Student: How does a small binder grip a surface where glycines and alanines leave backbone exposed among aromatic and charged side chains? The target is an endonuclease, and the binder a 73-residue minibinder.

Target: MAARRRTKKLKSPAQTSSDPADLPAILLEVHRRLYQSYGPQGWWPGDGPADVIIGAILTQAAAWTNVEMAIANLKEAGCWSLEAIDSQPEEVLAEIIRPSGYFNAKARKLKAFARHLQLNHDGDLNKMLSQETAALRDELLSIHGIGPETADDIVLYAAGKPSFVIDSYTHRIVQRLGIAGEEQTKSYDGCQAFFHDNLPADAPLFNEYHALLDRHAKEACAKTPRCHGCCLLDLCDTGKRALPAD

Starting design: MELLFPFQMLMELFTRKEVREDLPFFKGVLERRKNSKNADPQDIDEIEDIIDILELMLEQFDAQGITDDDKAR

Structure prediction before any mutation:
Amino acid sequence: MAARRRTKKLKSPAQTSSDPADLPAILLEVHRRLYQSYGPQGWWPGDGPADVIIGAILTQAAAWTNVEMAIANLKEAGCWSLEAIDSQPEEVLAEIIRPSGYFNAKARKLKAFARHLQLNHDGDLNKMLSQETAALRDELLSIHGIGPETADDIVLYAAGKPSFVIDSYTHRIVQRLGIAGEEQTKSYDGCQAFFHDNLPADAPLFNEYHALLDRHAKEACAKTPRCHGCCLLDLCDTGKRALPAD
Amino acid sequence: MELLFPFQMLMELFTRKEVREDLPFFKGVLERRKNSKNADPQDIDEIEDIIDILELMLEQFDAQGITDDDKAR
């Protein structure tokens, strides 16, 4: 436990869980409990960085089962590569990925990525992904249809570089726990900084942690949270309010 | 517990027109999965979450005066 600054007459000891000095220990303890509850998650499915990139675009506003259907179609059509996507007419690609939804918009985004890779890196994905984390992230954000979440999926899962992914599930859990400052959780960058400032910059850790938060959102911390039996209950402001001690 | 910035970021990736046009697709998927005898409840929950997000996006586009003719940000 991080030591609270000694106070002679000031505050109740009940405030120690929100002390900034305690946050690294708290975040590692949250990770430990999630890992103990759910085990290794094995993210991202696929056979390399191109699979991650195509999947990350297809999963924008989509259920994973629909993304899997679109991936199956791409494989059947011989279009499961960035090179093949670059050579396909956009209209044909849109029909292939139709099960993912937003298929016209997603076809444009996929082609924008494939075209960017060809024009700026001669189609050499490993060359692009080998850049320093910040330079890679800035380049990804410059590509049509790539926002911060998709960019960080690619940085973390395709390039293996430590950039924490902030999706809606991660944000929901951080808010409910109540351990980050309210202003800090009002932006993507603020929420990402919360993790970066309090965890070692370690891509395997970020990879598993993000996947475990996703699993927890589905198993317990859903839209209507199932706080009874939640492994984080005694660390969680929302859980303590929902199940107050007698 | 849908928070503003994850929702706002998704609104920057898709136009109002795209959201409005694809919402019926997801509602159709939900209906078919709910009528399946062996539907996975977590799959249904995920599709329902997406539909809820898309409906909130349309409400927020309307509140901000963003129309089908406006481009993605």
């Amino acid at each position: 436990m991080a030591a609270r600054r000694r106070t002679k007459k000031l505050k109740s000891p009940a405030q120690t869980s929100s002390d900034p000095a305690d946050l690294p220990a708290i975040l590692l303890e949250v990770h430990r409990r999630l890992y103990q509850s759910y085990g290794p998650q094995g993210w991202w499915p696929g056979d390399g960085p191109a699979d991650v990139i195509i999947g990350a675009i297809l999963t924008q506003a989509a259920a994973w089962t629909n993304v899997e259907m679109a991936i199956a179609n791409l494989k059947e059509a011989g279009c499961w590569s960035l090179e093949a996507i670059d050579s396909q007419p956009e209209e044909v690609l849109a029909e292939i990925i139709r099960p993912s939804g937003y298929f016209n918009a997603k076809a444009r985004k996929l082609k924008a990525f494939a075209r960017h890779l060809q024009l700026n890196h001669d189609g050499d994905l490993n060359k692009m992904l080998s850049q320093e984390t910040a330079a890679l992230r800035d380049e990804l954000l410059s590509i049509h249809g790539i926002g911060p979440e998709t960019a960080d999926d690619i940085v973390l899962y395709a390039a293996g570089k430590p950039s924490f992914v902030i999706d809606s599930y991660t944000h929901r859990i951080v808010q409910r726990l109540g351990i980050a400052g309210e202003e800090q959780t009002k932006s993507y960058d603020g929420c990402q900084a919360f993790f970066h400032d309090n965890l070692p910059a370690d891509a395997p850790l970020f990879n598993e942690y993000h996947a475990l938060l996703d699993r927890h959102a589905k198993e317990a911390c859903a839209k209507t949270p199932r706080c009874h039996g939640c492994c984080l209950l005694d660390l969680c402001d929302t859980g303590k309010r929902a199940l107050p001690a007698d | 517990m849908e928070l503003l910035f994850p929702f706002q970021m998704l609104m920057e990736l898709f136009t109002r027109k795209e959201v409005r046009e694809d919402l019926p697709f997801f509602k159709g998927v939900l209906e078919r999965r709910k009528n399946s005898k062996n539907a996975d409840p977590q799959d249904i929950d995920e599709i329902e979450d997406i539909i809820d997000i898309l409906e909130l996006m349309l409400e927020q586009f309307d509140a901000q005066g963003i129309t089908d003719d406006d481009k993605a940000r």

Tutor: It has to match both shape and polarity. Every structure and effect on binding here is computed by a prediction model, not measured in a laboratory.

Student: With p.Met1Tyr and p.Phe5Tyr in the binder, is binding tightened or loosened?

Tutor: Seemingly neither, in the prediction, so the starting design stays. Position 1 has no stable contact either way. In helix 1, Phe5 lies against a target patch including Ile166, His171 and Tyr188, whereas Tyr5 only grazes target Lys186. A new salt bridge from binder Glu46 to target Lys218 may offset that loss.

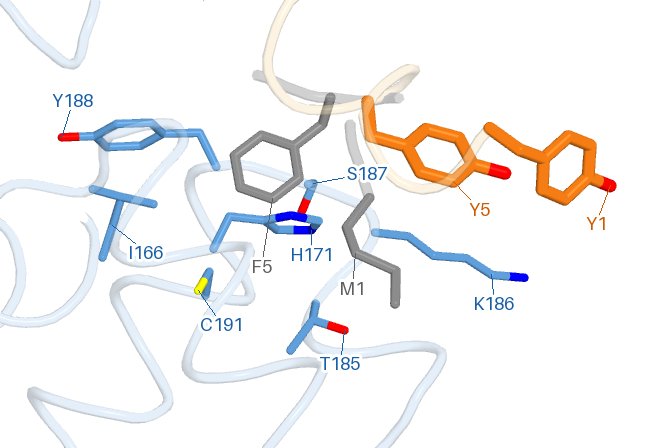
Mutations p.Met1Tyr and p.Phe5Tyr, with old side chains gray, new ones orange, and target residues including Ile166, His171 and Tyr188 blue. These views use one predicted model apiece and draw its polar contacts as dashes; some don't hold up in repeat predictions, and the text doesn't count them.

Student: True or false: p.Leu13Phe binds less tightly than the best design so far.

Tutor: True, as predicted. Leu13 in helix 1 rests against target Gln60 and makes a backbone hydrogen bond to target Lys109. The variant cannot be placed reliably; perhaps the ring is too bulky there.

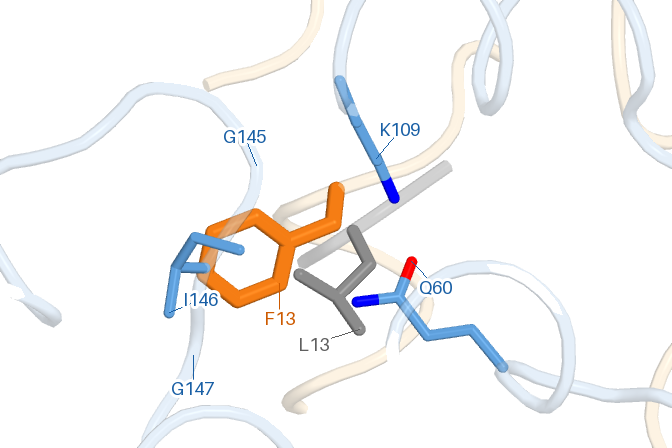
Mutation p.Leu13Phe, with target Gln60, Lys109 and Gly145.

Student: Can p.Glu46Phe be regarded as beneficial?

Tutor: No, it is predicted to be very detrimental. Glu46 in helix 3 touches target Ala63 and hydrogen-bonds to the backbone of target Trp64. A phenylalanine side chain cannot make that bond, a plausible cause, though the variant's placement is uncertain.

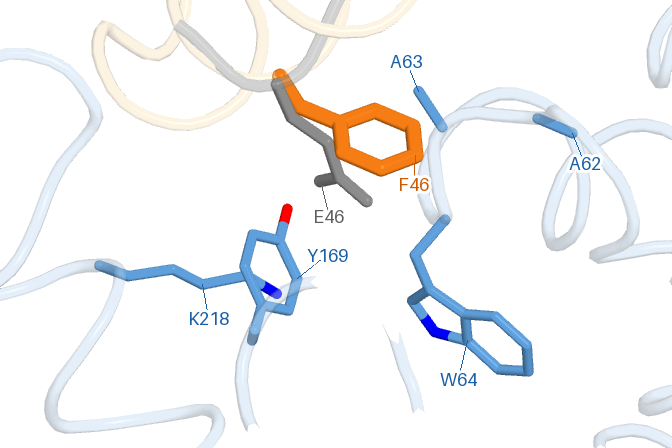
Mutation p.Glu46Phe overlaid on the earlier pose, with target Ala63, Trp64 and Lys218.

Student: Does p.Gln42Trp tighten binding or loosen it?

Tutor: Neither, by the look of the prediction, so it is not kept. This helix 3 position trades a hydrogen bond to target Glu219 for a light touch on target Lys218, while binder Val19 settles against target Tyr102. The bond appears dispensable.

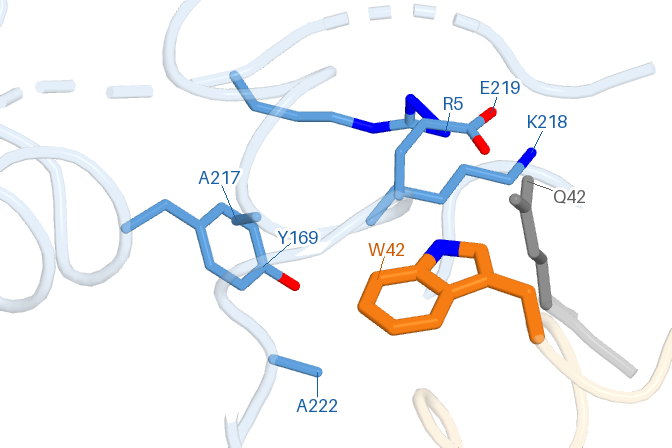
Mutation p.Gln42Trp, with target Tyr169, Lys218 and Glu219.

Student: True or false: p.Glu18Tyr weakens binding.

Tutor: True, predicted binding is far weaker. Glu18 in helix 2 leans on target Tyr102 and forms a salt bridge with target Arg108. The variant has no dependable pose, but removing the negative charge probably matters.

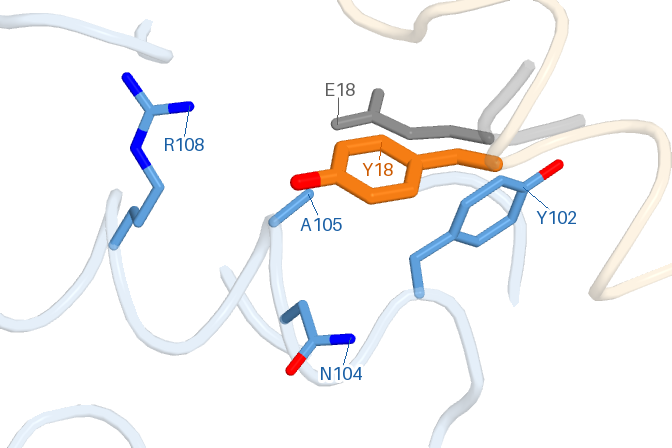
Mutation p.Glu18Tyr, with target Tyr102, Ala105 and Arg108.

Student: Is p.Arg33Leu beneficial for engaging the target?

Tutor: No, it is modelled as detrimental. Arg33 in helix 2 hydrogen-bonds to target Thr65, while the shorter, nonpolar leucine finds no lasting partner. Binder Phe5 also loses touch with target Thr185.

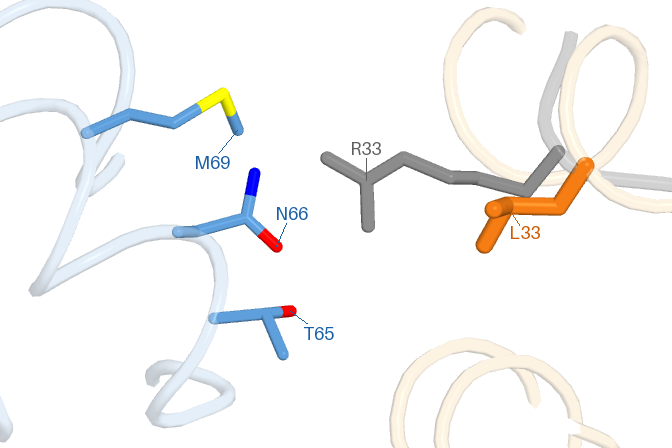
Mutation p.Arg33Leu, with target Thr65, Asn66 and Met69.

Student: With p.Phe14Met, is binding tightened or loosened?

Tutor: Loosened, the prediction suggests. Phe14, in the loop after helix 1, nestles against target Gln60, Tyr102 and Ala105. Where methionine would sit is unclear; a flexible chain may fill that space less well than a flat ring.

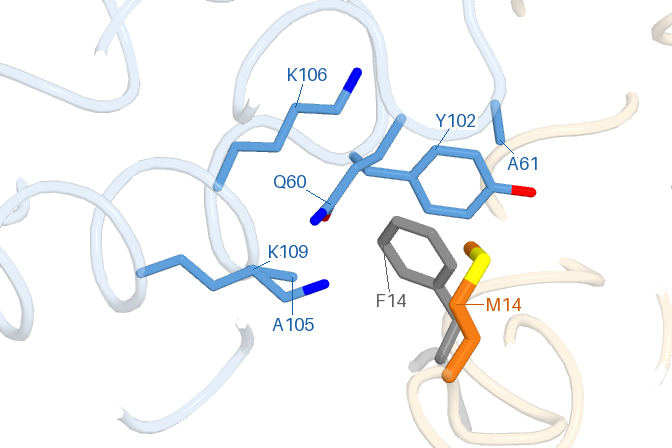
Mutation p.Phe14Met overlaid on the earlier pose, with target Gln60, Tyr102 and Ala105.

Student: True or false: p.Val19Thr binds less tightly than the best design so far.

Tutor: False; it is predicted to bind far more tightly and becomes the best design so far. Val19 in helix 2 only brushes target Tyr102. Threonine is similar in size but carries a hydroxyl, and it both packs against that tyrosine and hydrogen-bonds to it, which likely explains the gain. Binder Phe26 and Arg33 also pick up contacts with target Asn66, and binder Gln42 with target Lys218, although binder Phe5 leaves target Thr185.

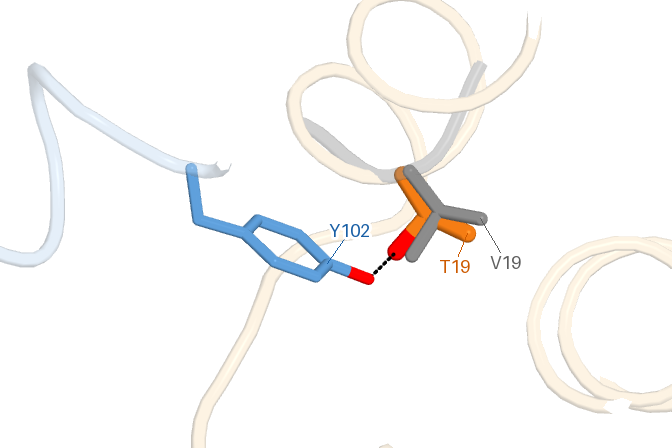
Mutation p.Val19Thr, with target Tyr102.

Student: Can adding p.Met1Ser and p.Phe26Glu be regarded as beneficial?

Tutor: Yes, the pair improves predicted binding, and both are carried forward with Thr19. Ser1 skims target His171 and Gln175, where methionine had no stable contact. In helix 2, Phe26 lay against target Ala62, Asn66 and Gly101, while Glu26 only grazes that area.

The benefit may be indirect: binder Glu2 gains a salt bridge with target Arg176, and binder Phe25 and Ile50 gain packing against target Phe103 and Ala63, respectively, though binder Phe5 and Met9 lose some. This step cannot credit either mutation alone.

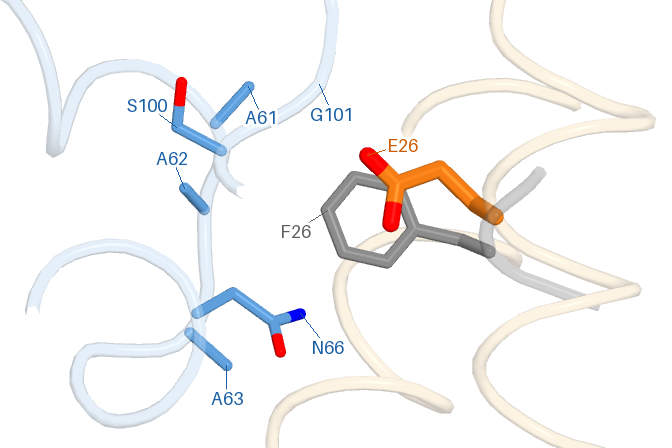
Mutation p.Phe26Glu, with target Ala62, Asn66 and Gly101.

Student: Do p.Phe5Leu and p.Asp22Asn together tighten or loosen binding?

Tutor: Seemingly neither, as computed, and they are not kept. Leu5 retains contact with target His171, Ser187 and Tyr188 but not Ile166. In helix 2, Asn22 loses aspartate's contact with target Gly101, yet still touches target Tyr102 and hydrogen-bonds to its backbone.

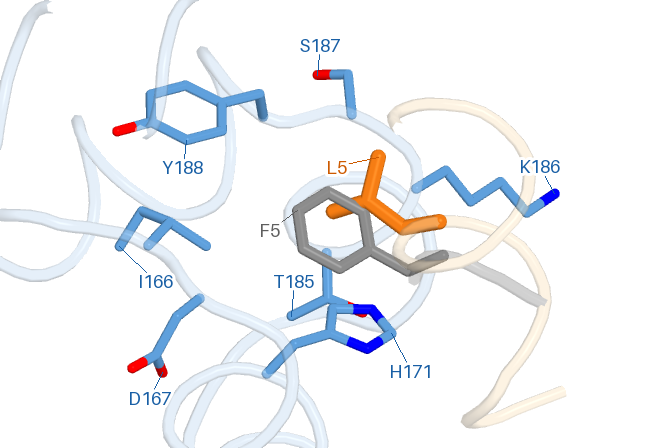
Mutation p.Phe5Leu, with target Ile166, His171 and Tyr188.

Student: True or false: p.Phe14Trp with p.Glu46Asn binds less tightly.

Tutor: True, in the prediction. Trp14 keeps phenylalanine's contacts and adds target Ala61 and Lys106. Glu46 by now bridges to target Lys218 and rests on target Ala63, and neutral Asn46 scarcely reaches either. Binder Leu10 also loses target Ala61, and binder Ile50 target Ala63. The lost charge, the larger ring or both could be responsible.

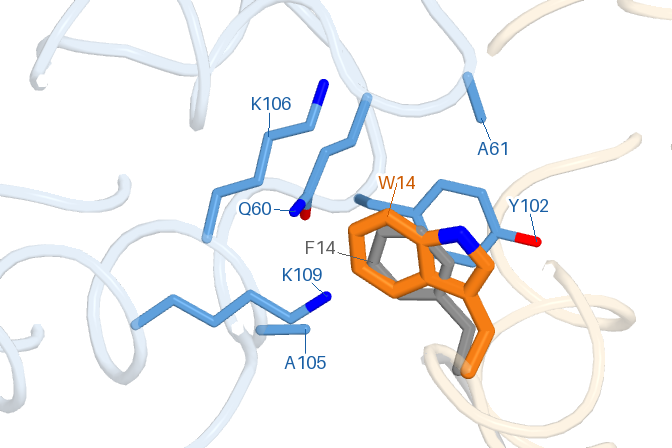
Mutation p.Phe14Trp, with target Ala61, Tyr102 and Lys106.

Student: Is p.Asp22Asn beneficial by itself?

Tutor: No, it is predicted to be inconsequential, so Asp22 stays. Again the contact with target Gly101 goes and the bond to the backbone of target Tyr102 survives, suggesting that hydrogen bonding matters more than charge here. Binder Glu46 also gains a bond to the backbone of target Trp64.

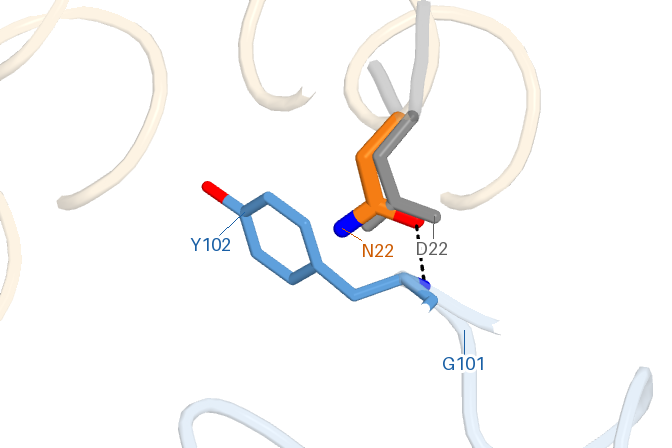
Mutation p.Asp22Asn, with target Gly101 and Tyr102.

Student: With p.Phe14Trp and p.Thr19Phe, is binding tightened or loosened?

Tutor: Greatly loosened, by the look of the prediction, with no trustworthy pose. Both original residues touch target Tyr102. Enlarging them may crowd it, and Phe19 lacks threonine's hydrogen-bonding hydroxyl, but this step does not separate those effects.

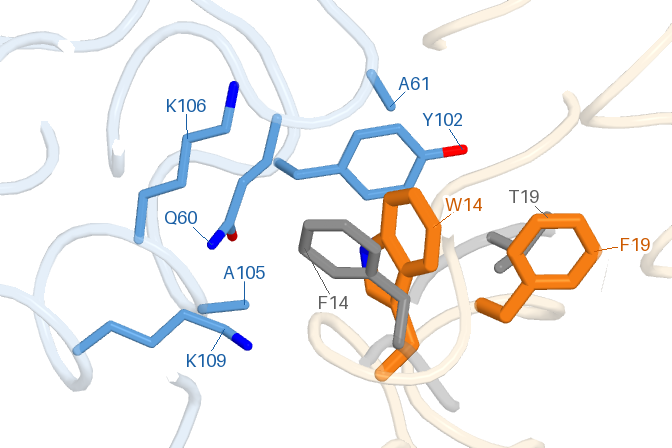
Mutations p.Phe14Trp and p.Thr19Phe, with target Gln60, Tyr102 and Ala105.

Student: True or false: p.Glu2Asp with p.Phe14Leu weakens binding.

Tutor: True, it is expected to be much weaker. The new contacts are uncertain. In the binder's opening loop, aspartate may be too short for Glu2's bridge to target Arg176, and leucine may not match Phe14's fit against target Gln60 and Tyr102. Neither can be blamed alone.

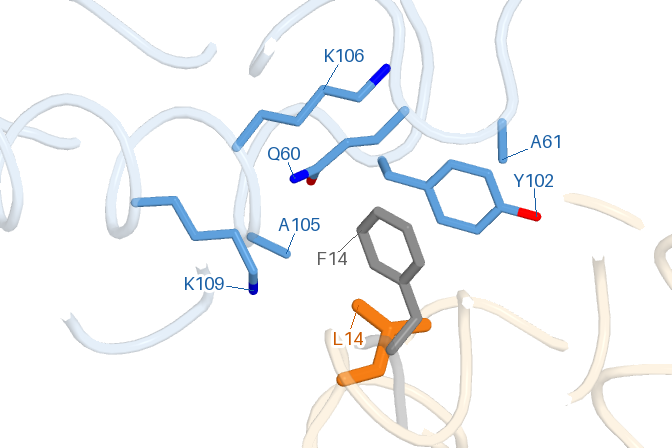
Mutation p.Phe14Leu, with target Gln60, Tyr102 and Lys109.

Student: Can p.Phe14Lys be regarded as beneficial?

Tutor: No, it is computed to be highly detrimental. No reliable placement emerges, but lysine replaces the ring with a positive charge near target Lys106 and Lys109, so lost packing and repulsion are both plausible.

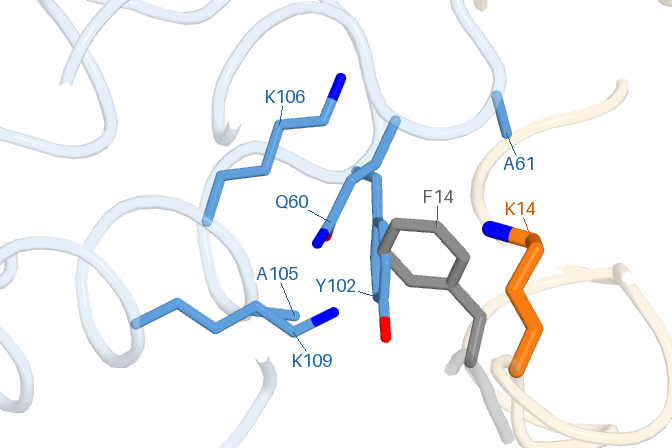
Mutation p.Phe14Lys, with target Tyr102, Lys106 and Lys109.

Student: Which design is best overall?

Tutor: The one carrying p.Met1Ser, p.Val19Thr and p.Phe26Glu. Its predicted binding is far better than the starting design's, and its interface is modelled with confidence.

Final design: SELLFPFQMLMELFTRKETREDLPFEKGVLERRKNSKNADPQDIDEIEDIIDILELMLEQFDAQGITDDDKAR

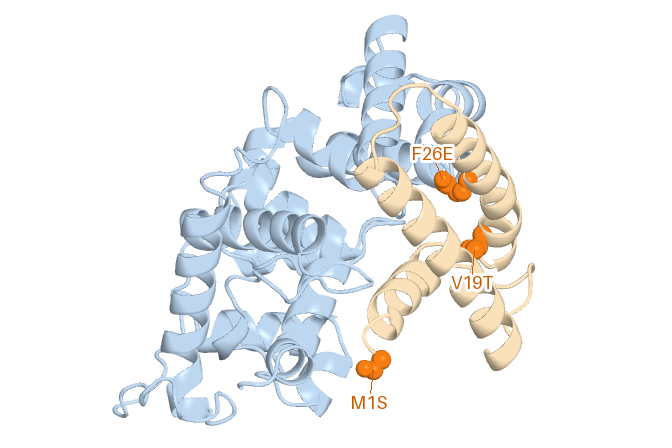
The final complex, with the target pale blue, the binder pale orange, and side chains that differ from the start as orange spheres.

Student: So what does this target want from a binder?

Tutor: The predictions favor surrounding target Tyr102 with a phenylalanine at binder position 14, a small hydroxyl-bearing threonine at 19, and aspartate or asparagine at 22 to bond with its backbone. They favor binder glutamates at 18 and 46, facing target Arg108 and Lys218, along with Arg33 reaching target Thr65 and Asn66, and Leu13 against target Gln60. Binder Ser1 and Glu26 are favored as a pair, while positions 5 and 42 appear more tolerant.

They argue against replacing binder Phe14, since every variant doing so fares worse, alone or in combination. They also disfavor aromatic rings at binder positions 13, 18 and 46, and trading the long polar side chain at 33 for leucine.